The target is a possible sterol transfer protein from Rhodococcus.

Target sequence: MTKQLLSEEWIKEYGELWNTTPETTEGTSDLTVTIVYRVAEDTDNRRAQINLENGEVVYAGAVQEDKEPDFTLTAKLDVWRQFADGKLRAQRAIMMKKLKFDGPLMVALSHLSGLEAALGLFGRVTETEWS

Starting binder sequence: SKERERRIEELEEQQDVLFSKLVALGFASIASGGDPDIRKQIDETMGQMIGLKVQLVKVDPNASEQDLKGLVEFLEELKKEVDDAN

Backbone model:
């Protein structure tokens, strides 16, 4: 039973993993923000949202259209897979513009270790379909 | 070749060091309300990062002028955010 990347089933498991992973919760413990992940140049328009309250995911699901998210992270599918495989560091992806941030850049950079952990969780969600 | 791979690795390591320095300077600029000496160091560090990327484009077959453009855009975004916070 596979879950398409960033589907509702996928992002719910992602949120559960986040909340049981100290590197994400502690790495973002001062953040109450909304984050959208999106696949760039994607015919399926894959995207999902998490809402953080003090570093904990309190919502994981479809993008909520009624408000602009605080951050939108956009990357091509193969880049998301590289994060999942541990083959791409967040710092370099940001400098190379392989990971596009819409949102306050200095806030993201001040939480780089938490971001690195969050991207690594892409590889811990079970039975991800990458097609 | 092994010599070219080592050169690429050296340049990328230097870039990582300069990136860390730039981020620290950005926070220091915000904390100081835009201290002119810190702002000068930001400009110098950005110039060094651009220079390293030019070298990488010359030696790394997987690097391109698009990578240089991306770096310049990133640096401009970062500086604008730092300047706006002051």
């Amino acid at each position: 039973m596979t879950k398409q990347l960033l589907s509702e089933e996928w992002i719910k498991e992602y949120g559960e993993l986040w909340n049981t992973t100290p590197e994400t919760t502690e790495g973002t413990s001062d953040l109450t923000v909304t984050i959208v992940y999106r696949v760039a140049e994607d015919t399926d328009n894959r995207r999902a949202q998490i809402n953080l309250e003090n570093g904990e995911v309190v919502y994981a699901g479809a993008v909520q259209e009624d408000k602009e998210p605080d951050f939108t992270l956009t990357a091509k599918l193969d880049v998301w897979r590289q994060f999942a495989d541990g083959k791409l560091r967040a710092q370099r992806a940001i400098m190379m513009k392989k990971l596009k941030f819409d949102g306050p850049l200095m806030v993201a950079l001040s939480h780089l270790s938490g971001l690195e952990a969050a991207l690594g969780l892409f590889g811990r969600v079970t039975e991800t379909e990458w097609s | 070749s092994k010599e070219r791979e080592r050169r690429i690795e050296e340049l990328e390591e230097q870039q990582d060091v300069l990136f860390s320095k730039l981020v620290a300077l950005g926070f220091a600029s915000i904390a100081s309300g835009g201290d002119p000496d810190i702002r000068k160091q930001i400009d110098e560090t950005m110039g060094q990062m651009i220079g390293l990327k030019v070298q990488l484009v010359k030696v790394d077959p997987n690097a391109s002028e698009q990578d240089l453009k991306g770096l310049v855009e990133f640096l401009e975004e970062l500086k604008k955010e730092v300047d706006d916070a002051n």

All structures and outcomes described here are computed predictions, unverified by measurement.

## Candidate 1

The binder receives Phe19Asn, Met49Phe and Glu73Met, one in each of its three helices. Phe19 lies against target Gln91, Met95 and Leu109, while Met49 and Glu73 graze target Met95 and Lys97, respectively. With these substitutions, the complex is predicted to be much less stable than with the starting design, which remains the incumbent. No reliable binding position emerges. Polar asparagine probably suits the largely hydrophobic patch poorly.

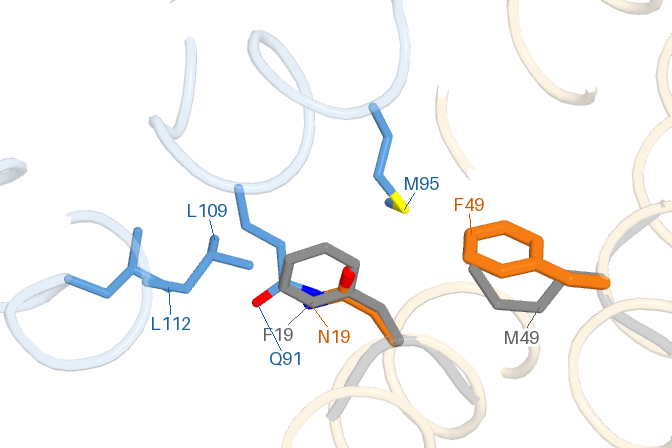
Phe19Asn and Met49Phe overlaid on the earlier pose near target Gln91, Met95, Leu109 and Leu112, with old side chains gray, new ones orange and target residues blue. The close-ups each come from a single predicted structure, whose polar contacts are dashed; the discussion ignores those that don't recur across predictions.

## Candidate 2

Next come Val23Gln in helix 1 and Leu71Trp and Glu81Arg in helix 3. Val23 touches target Leu109, Leu71 brushes target Met95, and Glu81 hydrogen-bonds to the backbone of target Leu105 and Met106. The variant's predicted binding falls far short of the incumbent's, and its placement is uncertain. Glutamate can accept hydrogen bonds from exposed amides at the start of a target helix, which arginine's side chain cannot do.

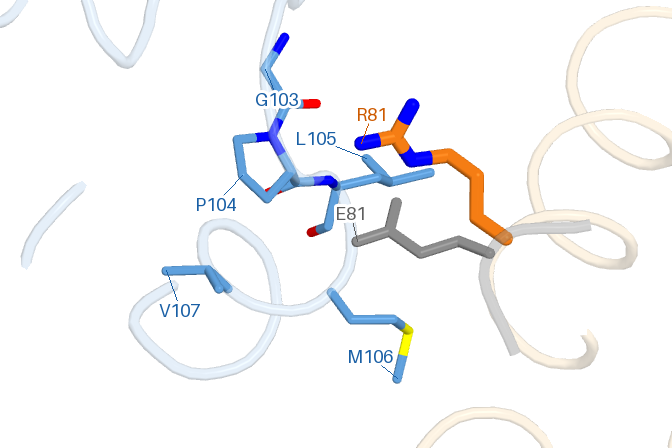
Glu81Arg overlaid on the earlier pose, beside target Gly103 through Val107.

## Candidate 3

Phe19Leu, Val23Tyr and Met49Ser alter the two binder residues resting on target Leu109 and one at the edge of target Met95. As a result, much predicted affinity is lost. The model cannot settle on an arrangement, so contacts offer no explanation, and no single substitution can be blamed.

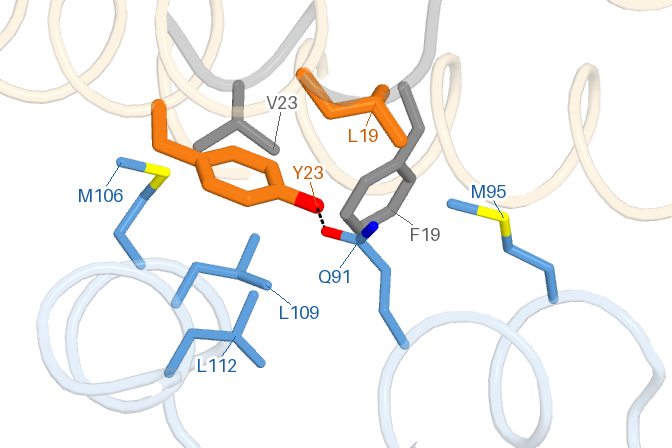
Val23Tyr and Phe19Leu with target Gln91, Met95, Met106, Leu109 and Leu112.

## Candidate 4

This candidate carries Gln15Asp, Asp16Asn and Glu77Lys. In helix 1, Gln15 covers target Met95, and Asp16 makes a backbone hydrogen bond to target Gln91 and a salt bridge to target Arg92. In helix 3, Glu77 pairs with target Lys97. Predicted affinity decreases relative to the incumbent. Positions 15 and 16 disengage, Lys77 only skims target Phe101, and binder Glu73 takes over the bridge to Lys97. The loosened hold of helix 1 is a likely cause.

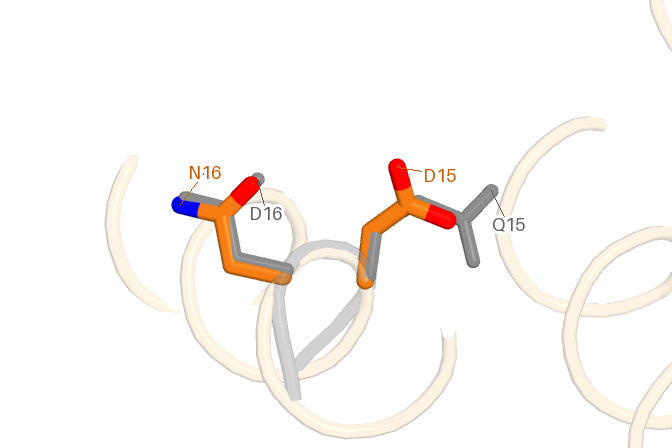
Asp16Asn and Gln15Asp with the old binder overlaid on the new pose, where no target residue is near enough to draw.

## Candidate 5

The substitutions are Gly26Leu, Phe27Leu and Glu77Gln. In helix 1, Gly26 scarcely reaches target Met106, and Phe27 rests on target Met106 and Ser110; Glu77 bridges to target Lys97. The complex is expected to be more stable, and this candidate becomes the incumbent. Both leucines meet Met106, Leu27 also keeps Ser110, and binder Ser20 gains a hydrogen bond to target Gln91. Gln77 gives up the salt bridge, which therefore seems dispensable. A better fit around Met106 may contribute, although binder Leu78 loses contact with it.

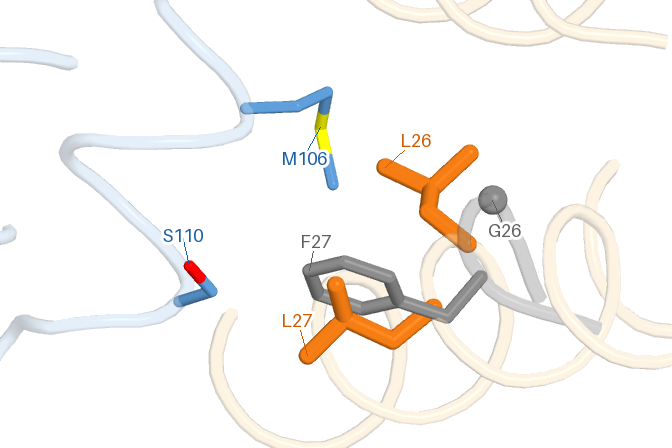
Phe27Leu and Gly26Leu with target Met106 and Ser110.

## Candidate 6

Leu27Phe restores the ring beside target Met106 and Ser110. It comes with Gln77Leu, at the fringe of target Leu105, and Glu81Met, which replaces the glutamate bonded to the target backbone. The variant underperforms the incumbent in predicted binding. Met81 still touches target Leu105 and Met106 but forms neither hydrogen bond, and binder Leu26 and Val82 leave Met106. Hydrophobic contact apparently cannot replace those bonds.

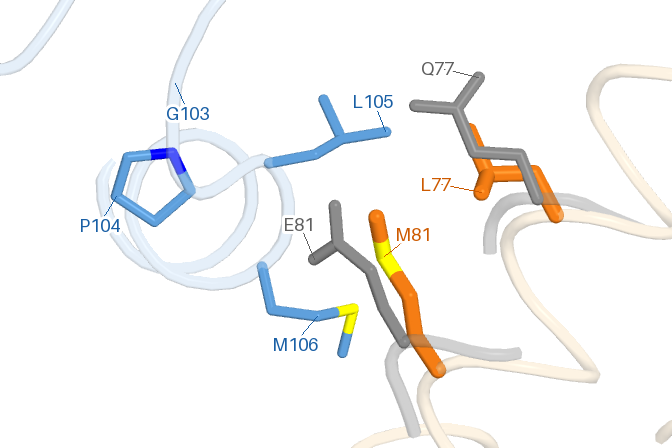
Glu81Met and Gln77Leu with target Gly103, Pro104, Leu105 and Met106.

## Candidate 7

Glu12Tyr, Gln15Trp and Phe19Thr run along one face of helix 1. Glu12 lightly touches target Arg92, while Gln15 and Phe19 share target Met95. The computed loss of affinity is large, and no dependable complex is found. Tryptophan may crowd Met95, while small, polar threonine may leave the neighboring surface uncovered.

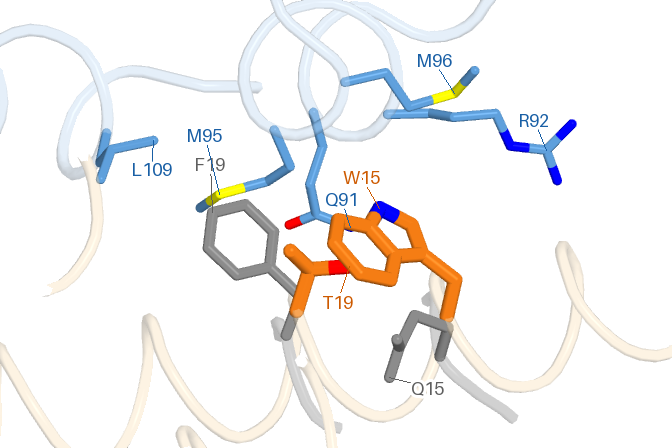
Phe19Thr and Gln15Trp with target Gln91, Arg92, Met95, Met96 and Leu109.

## Candidate 8

Phe19Ile and Val23Tyr change the binder residues over target Leu109, and Glu81Tyr changes the partner of the target's Leu105 and Met106 backbone. Predicted affinity is lower than the incumbent's. Ile19 no longer reaches Leu109. Tyr23 does, and also hydrogen-bonds to the backbone of target Gln91. Tyr81, however, makes neither of the glutamate's bonds, and binder Phe74 and Leu78 lose Leu105, suggesting that helix 3 sits less well.

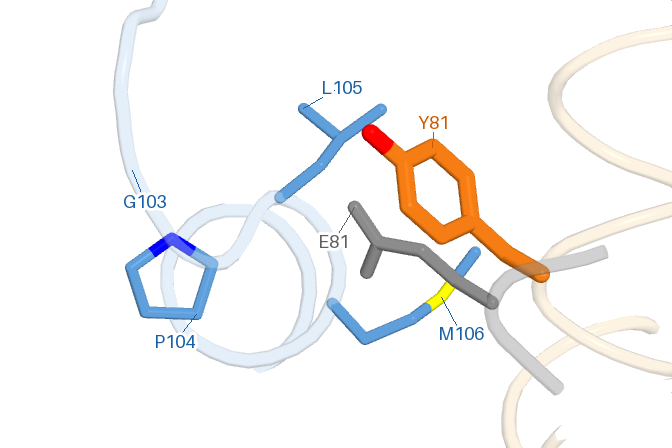
Glu81Tyr with target Gly103, Pro104, Leu105 and Met106.

## Candidate 9

Here the binder acquires Asp16Asn, Leu26Phe and Glu81Leu. Asp16 pairs with target Arg92, Leu26 touches target Met106, and Glu81 binds the target backbone. The modelled complex is far less stable, with no trustworthy orientation. Removing both carboxylates plausibly releases polar anchors at opposite ends of the site.

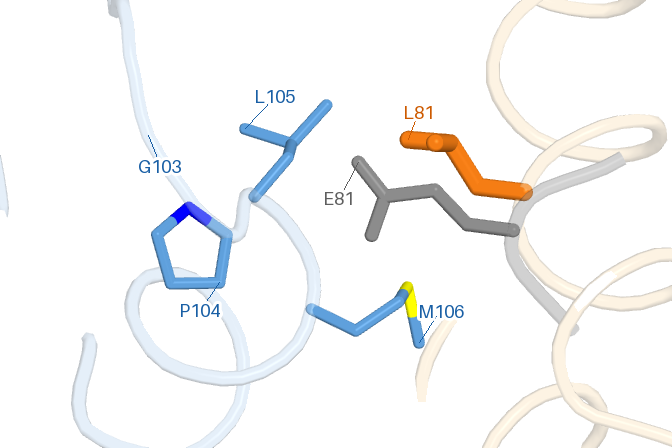
Glu81Leu with target Gly103, Pro104, Leu105 and Met106.

## Candidate 10

Leu26Phe and Leu27His replace the leucines on target Met106. Phe74Asp replaces a helix 3 ring that spans target Ile94, Met95 and Leu105. Binding is predicted to trail the incumbent's. His27 adds a hydrogen bond to target Ser110, and Asp74 forms a salt bridge with target Lys97, but abandons Ile94 and Met95. The new polar contacts probably fail to repay the lost hydrophobic burial.

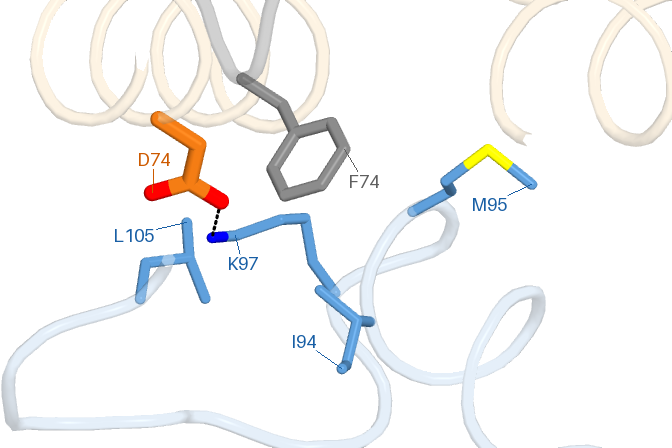
Phe74Asp with target Ile94, Met95, Lys97 and Leu105.

## Candidate 11

The candidate combines Gln15Glu, Asp16Phe and Leu78Met. Gln15 lies on target Met95, Asp16 engages target Gln91 and Arg92, and Leu78 in helix 3 touches target Leu105 and Leu109. Predicted affinity is lost. Glu15 keeps Met95, and Phe16 leans on Gln91 and Arg92 without the former polar bonds, leaving binder Glu13 to pair with Arg92. Both Met78 and binder Phe19 miss Leu109, so poorer coverage there may add to the cost.

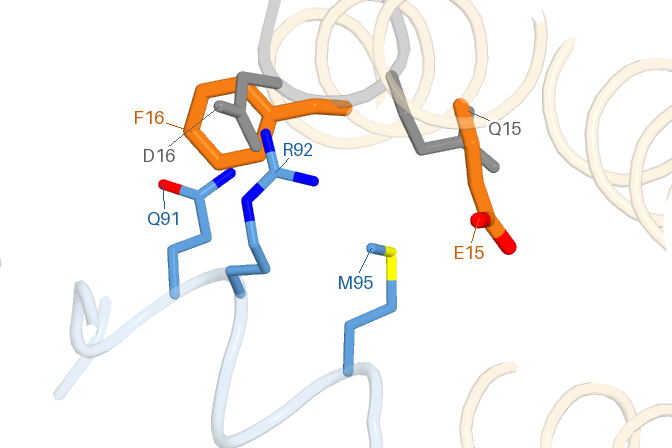
Asp16Phe and Gln15Glu with target Gln91, Arg92 and Met95.

## Candidate 12

Leu78Trp is tested alone, at the binder position fitted against target Leu105 and Leu109. Computed affinity drops sharply, and the binder cannot be placed with confidence. This loss belongs to one substitution: the indole ring is probably too large for the space that leucine fills.

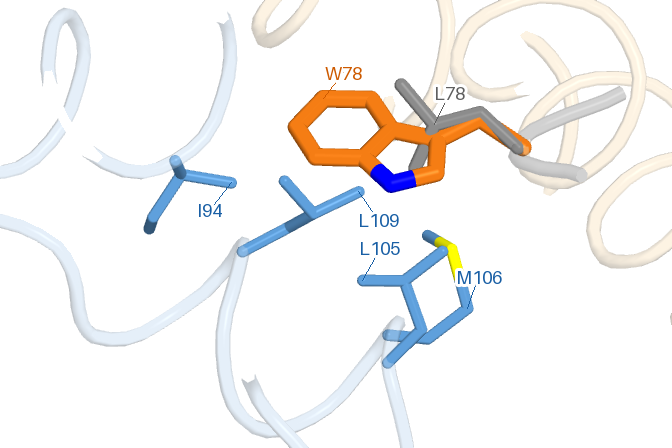
Leu78Trp with target Ile94, Leu105, Met106 and Leu109.

## Candidate 13

The substitutions are Arg6Lys, Ser20Thr and Gln77Arg. Arg6 in helix 1 has no lasting target contact, Ser20 hydrogen-bonds to target Gln91, and Gln77 grazes target Leu105. The complex is predicted to be about as stable as before, so the incumbent stays. Thr20 loses the hydrogen bond, while Arg77 lies along Leu105 and bonds to the backbone of target Phe101 and Gly103. These effects may cancel, or each may be small.

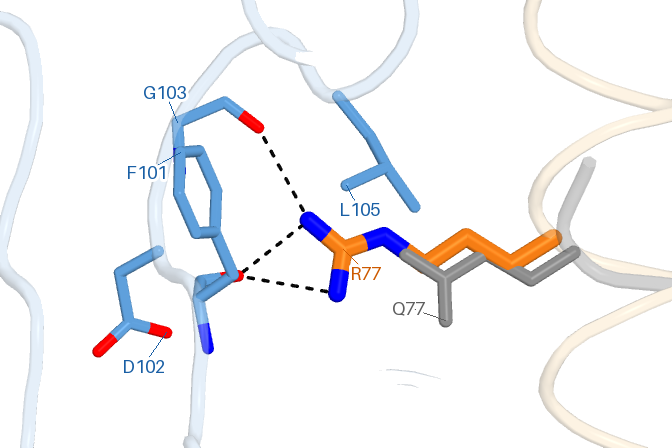
Gln77Arg with target Phe101, Asp102, Gly103 and Leu105.

## Candidate 14

Gln15Lys, Asp16Glu and Glu81Leu affect the binder's contacts with target Met95, Arg92 and the Leu105 and Met106 backbone, respectively. The variant is expected to bind far more weakly than the incumbent and has no well-defined position. Leucine again cannot accept hydrogen bonds at position 81, and Lys15 may be unwelcome near the positive charge of Arg92.

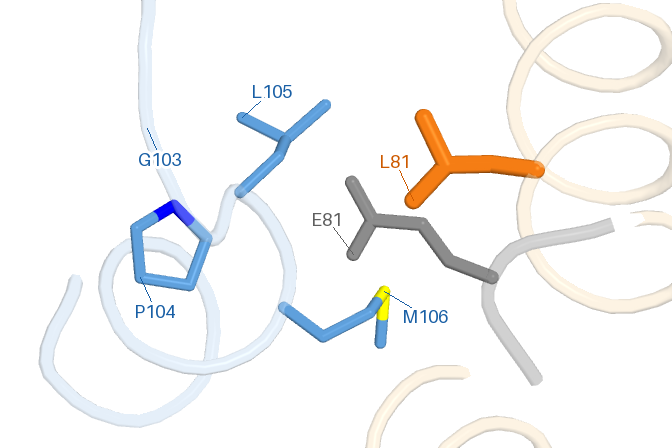
Glu81Leu beside target Gly103 through Met106.

## Candidate 15

This candidate carries Gln15Leu, Phe19Leu and Leu71Phe. Gln15 touches target Met95, Phe19 covers target Gln91, Met95 and Leu109, and Leu71 now has no persistent contact. Predicted affinity is gained, making this the incumbent. Leu15 reaches target Met95 and Met96, Leu19 keeps Gln91 and Met95, and Phe71 joins them on Met95. Binder Glu13 also pairs with target Arg92. Enclosing the methionine in hydrophobic side chains is the likely benefit. Phe19Leu also appeared in candidate 3, so its surroundings evidently matter.

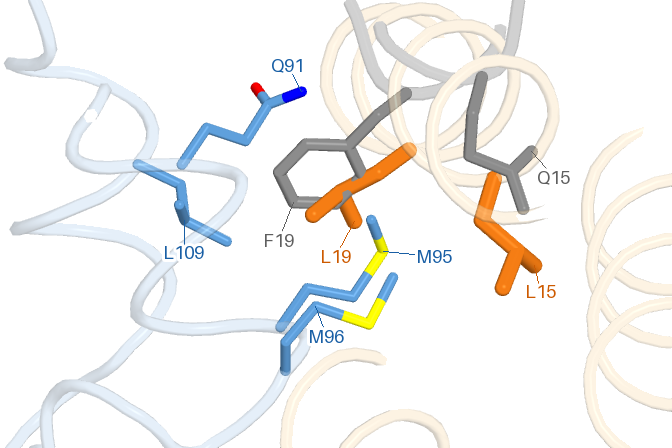
Phe19Leu and Gln15Leu with target Gln91, Met95, Met96 and Leu109.

## Candidate 16

Leu26Gly alone removes a binder side chain resting on target Met106. Predicted affinity increases, and the candidate becomes the incumbent. Gly26 hardly reaches Met106, but binder Leu19 gains target Leu109 and binder Val23 gains target Ser110. Removing bulk seems to let helix 1 settle closer. The gain in candidate 5 may thus have come from its other two substitutions.

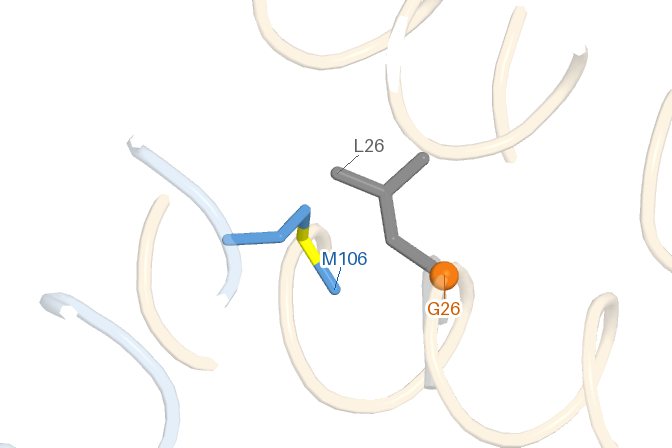
Leu26Gly with target Met106.

## Candidate 17

Next are Glu12Ile, Lys53Phe in helix 2 and Ala63Lys in a loop. Glu12 now bridges to target Arg92 and touches target Met96, Lys53 skims Met96, and Ala63 makes no regular contact. The modelled complex is more stable, and this candidate takes over as incumbent. Ile12 and Phe53 both press against Met96, with Lys63 at its edge. Binder Asp16 trades its Arg92 salt bridge for another hydrogen bond to target Gln91. Burying Met96 probably outweighs the lost charge pairs.

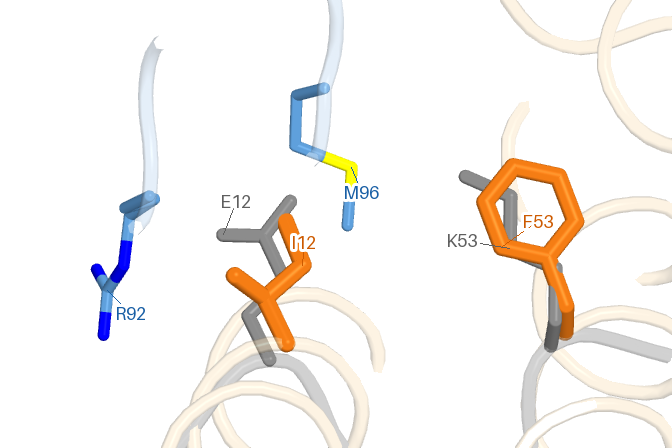
Glu12Ile and Lys53Phe with target Arg92 and Met96.

## Candidate 18

Leu15Phe, Gly26Glu and Gln77Lys are introduced together. Leu15 lies on target Met95, Gly26 is close to target Met106, and Gln77 touches target Leu105 and hydrogen-bonds to the backbone of target Gly103. Predicted binding is far poorer than the incumbent's, with no credible placement. Added bulk at position 15 and charge beside hydrophobic Met106 are possible causes, though neither is isolated.

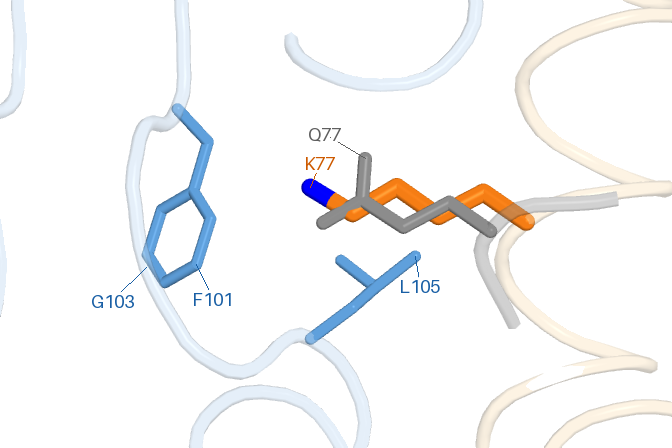
Gln77Lys with target Phe101, Gly103 and Leu105.

## The resulting design

Candidate 17 is the best overall, with a confidently modelled interface and far better predicted binding than the starting design. It carries Glu12Ile, Gln15Leu, Phe19Leu, Phe27Leu, Lys53Phe, Ala63Lys, Leu71Phe and Glu77Gln, with position 26 returned to glycine.

Final binder sequence: SKERERRIEELIEQLDVLLSKLVALGLASIASGGDPDIRKQIDETMGQMIGLFVQLVKVDPNKSEQDLKGFVEFLEQLKKEVDDAN

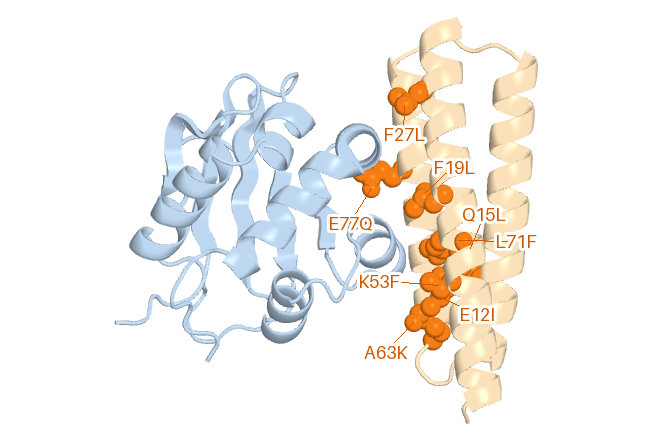
The whole final complex, with the target pale blue, the binder pale orange and side chains that differ from the start as orange spheres.

## What the target wants

The predictions favor hydrophobic cover for two neighboring target surfaces. Around target Met95 and Met96, the binder uses aliphatic side chains at positions 12, 15 and 19 and phenylalanines at 53, 71 and 74. Around target Leu105, Met106 and Leu109, it uses compact Val23, Leu27, Leu78 and Val82, with glycine at 26 leaving room for a close approach.

Polar contacts frame these surfaces. Binder Glu81 accepts hydrogen bonds from the target backbone, and Asp16 engages target Gln91; every candidate replacing either fares worse in the model, though always alongside other substitutions. Binder Glu13, Ser20 and Gln77 add bonds to target Arg92, Gln91 and Gly103, respectively, while a salt bridge to target Lys97 appears unnecessary.

The predictions disfavor tryptophan at binder position 78 and, less directly, bulk at 26, large rings at 15 and 23, and small polar residues at 19 and 74. They favor a close hydrophobic fit that leaves Asp16 and Glu81 in place.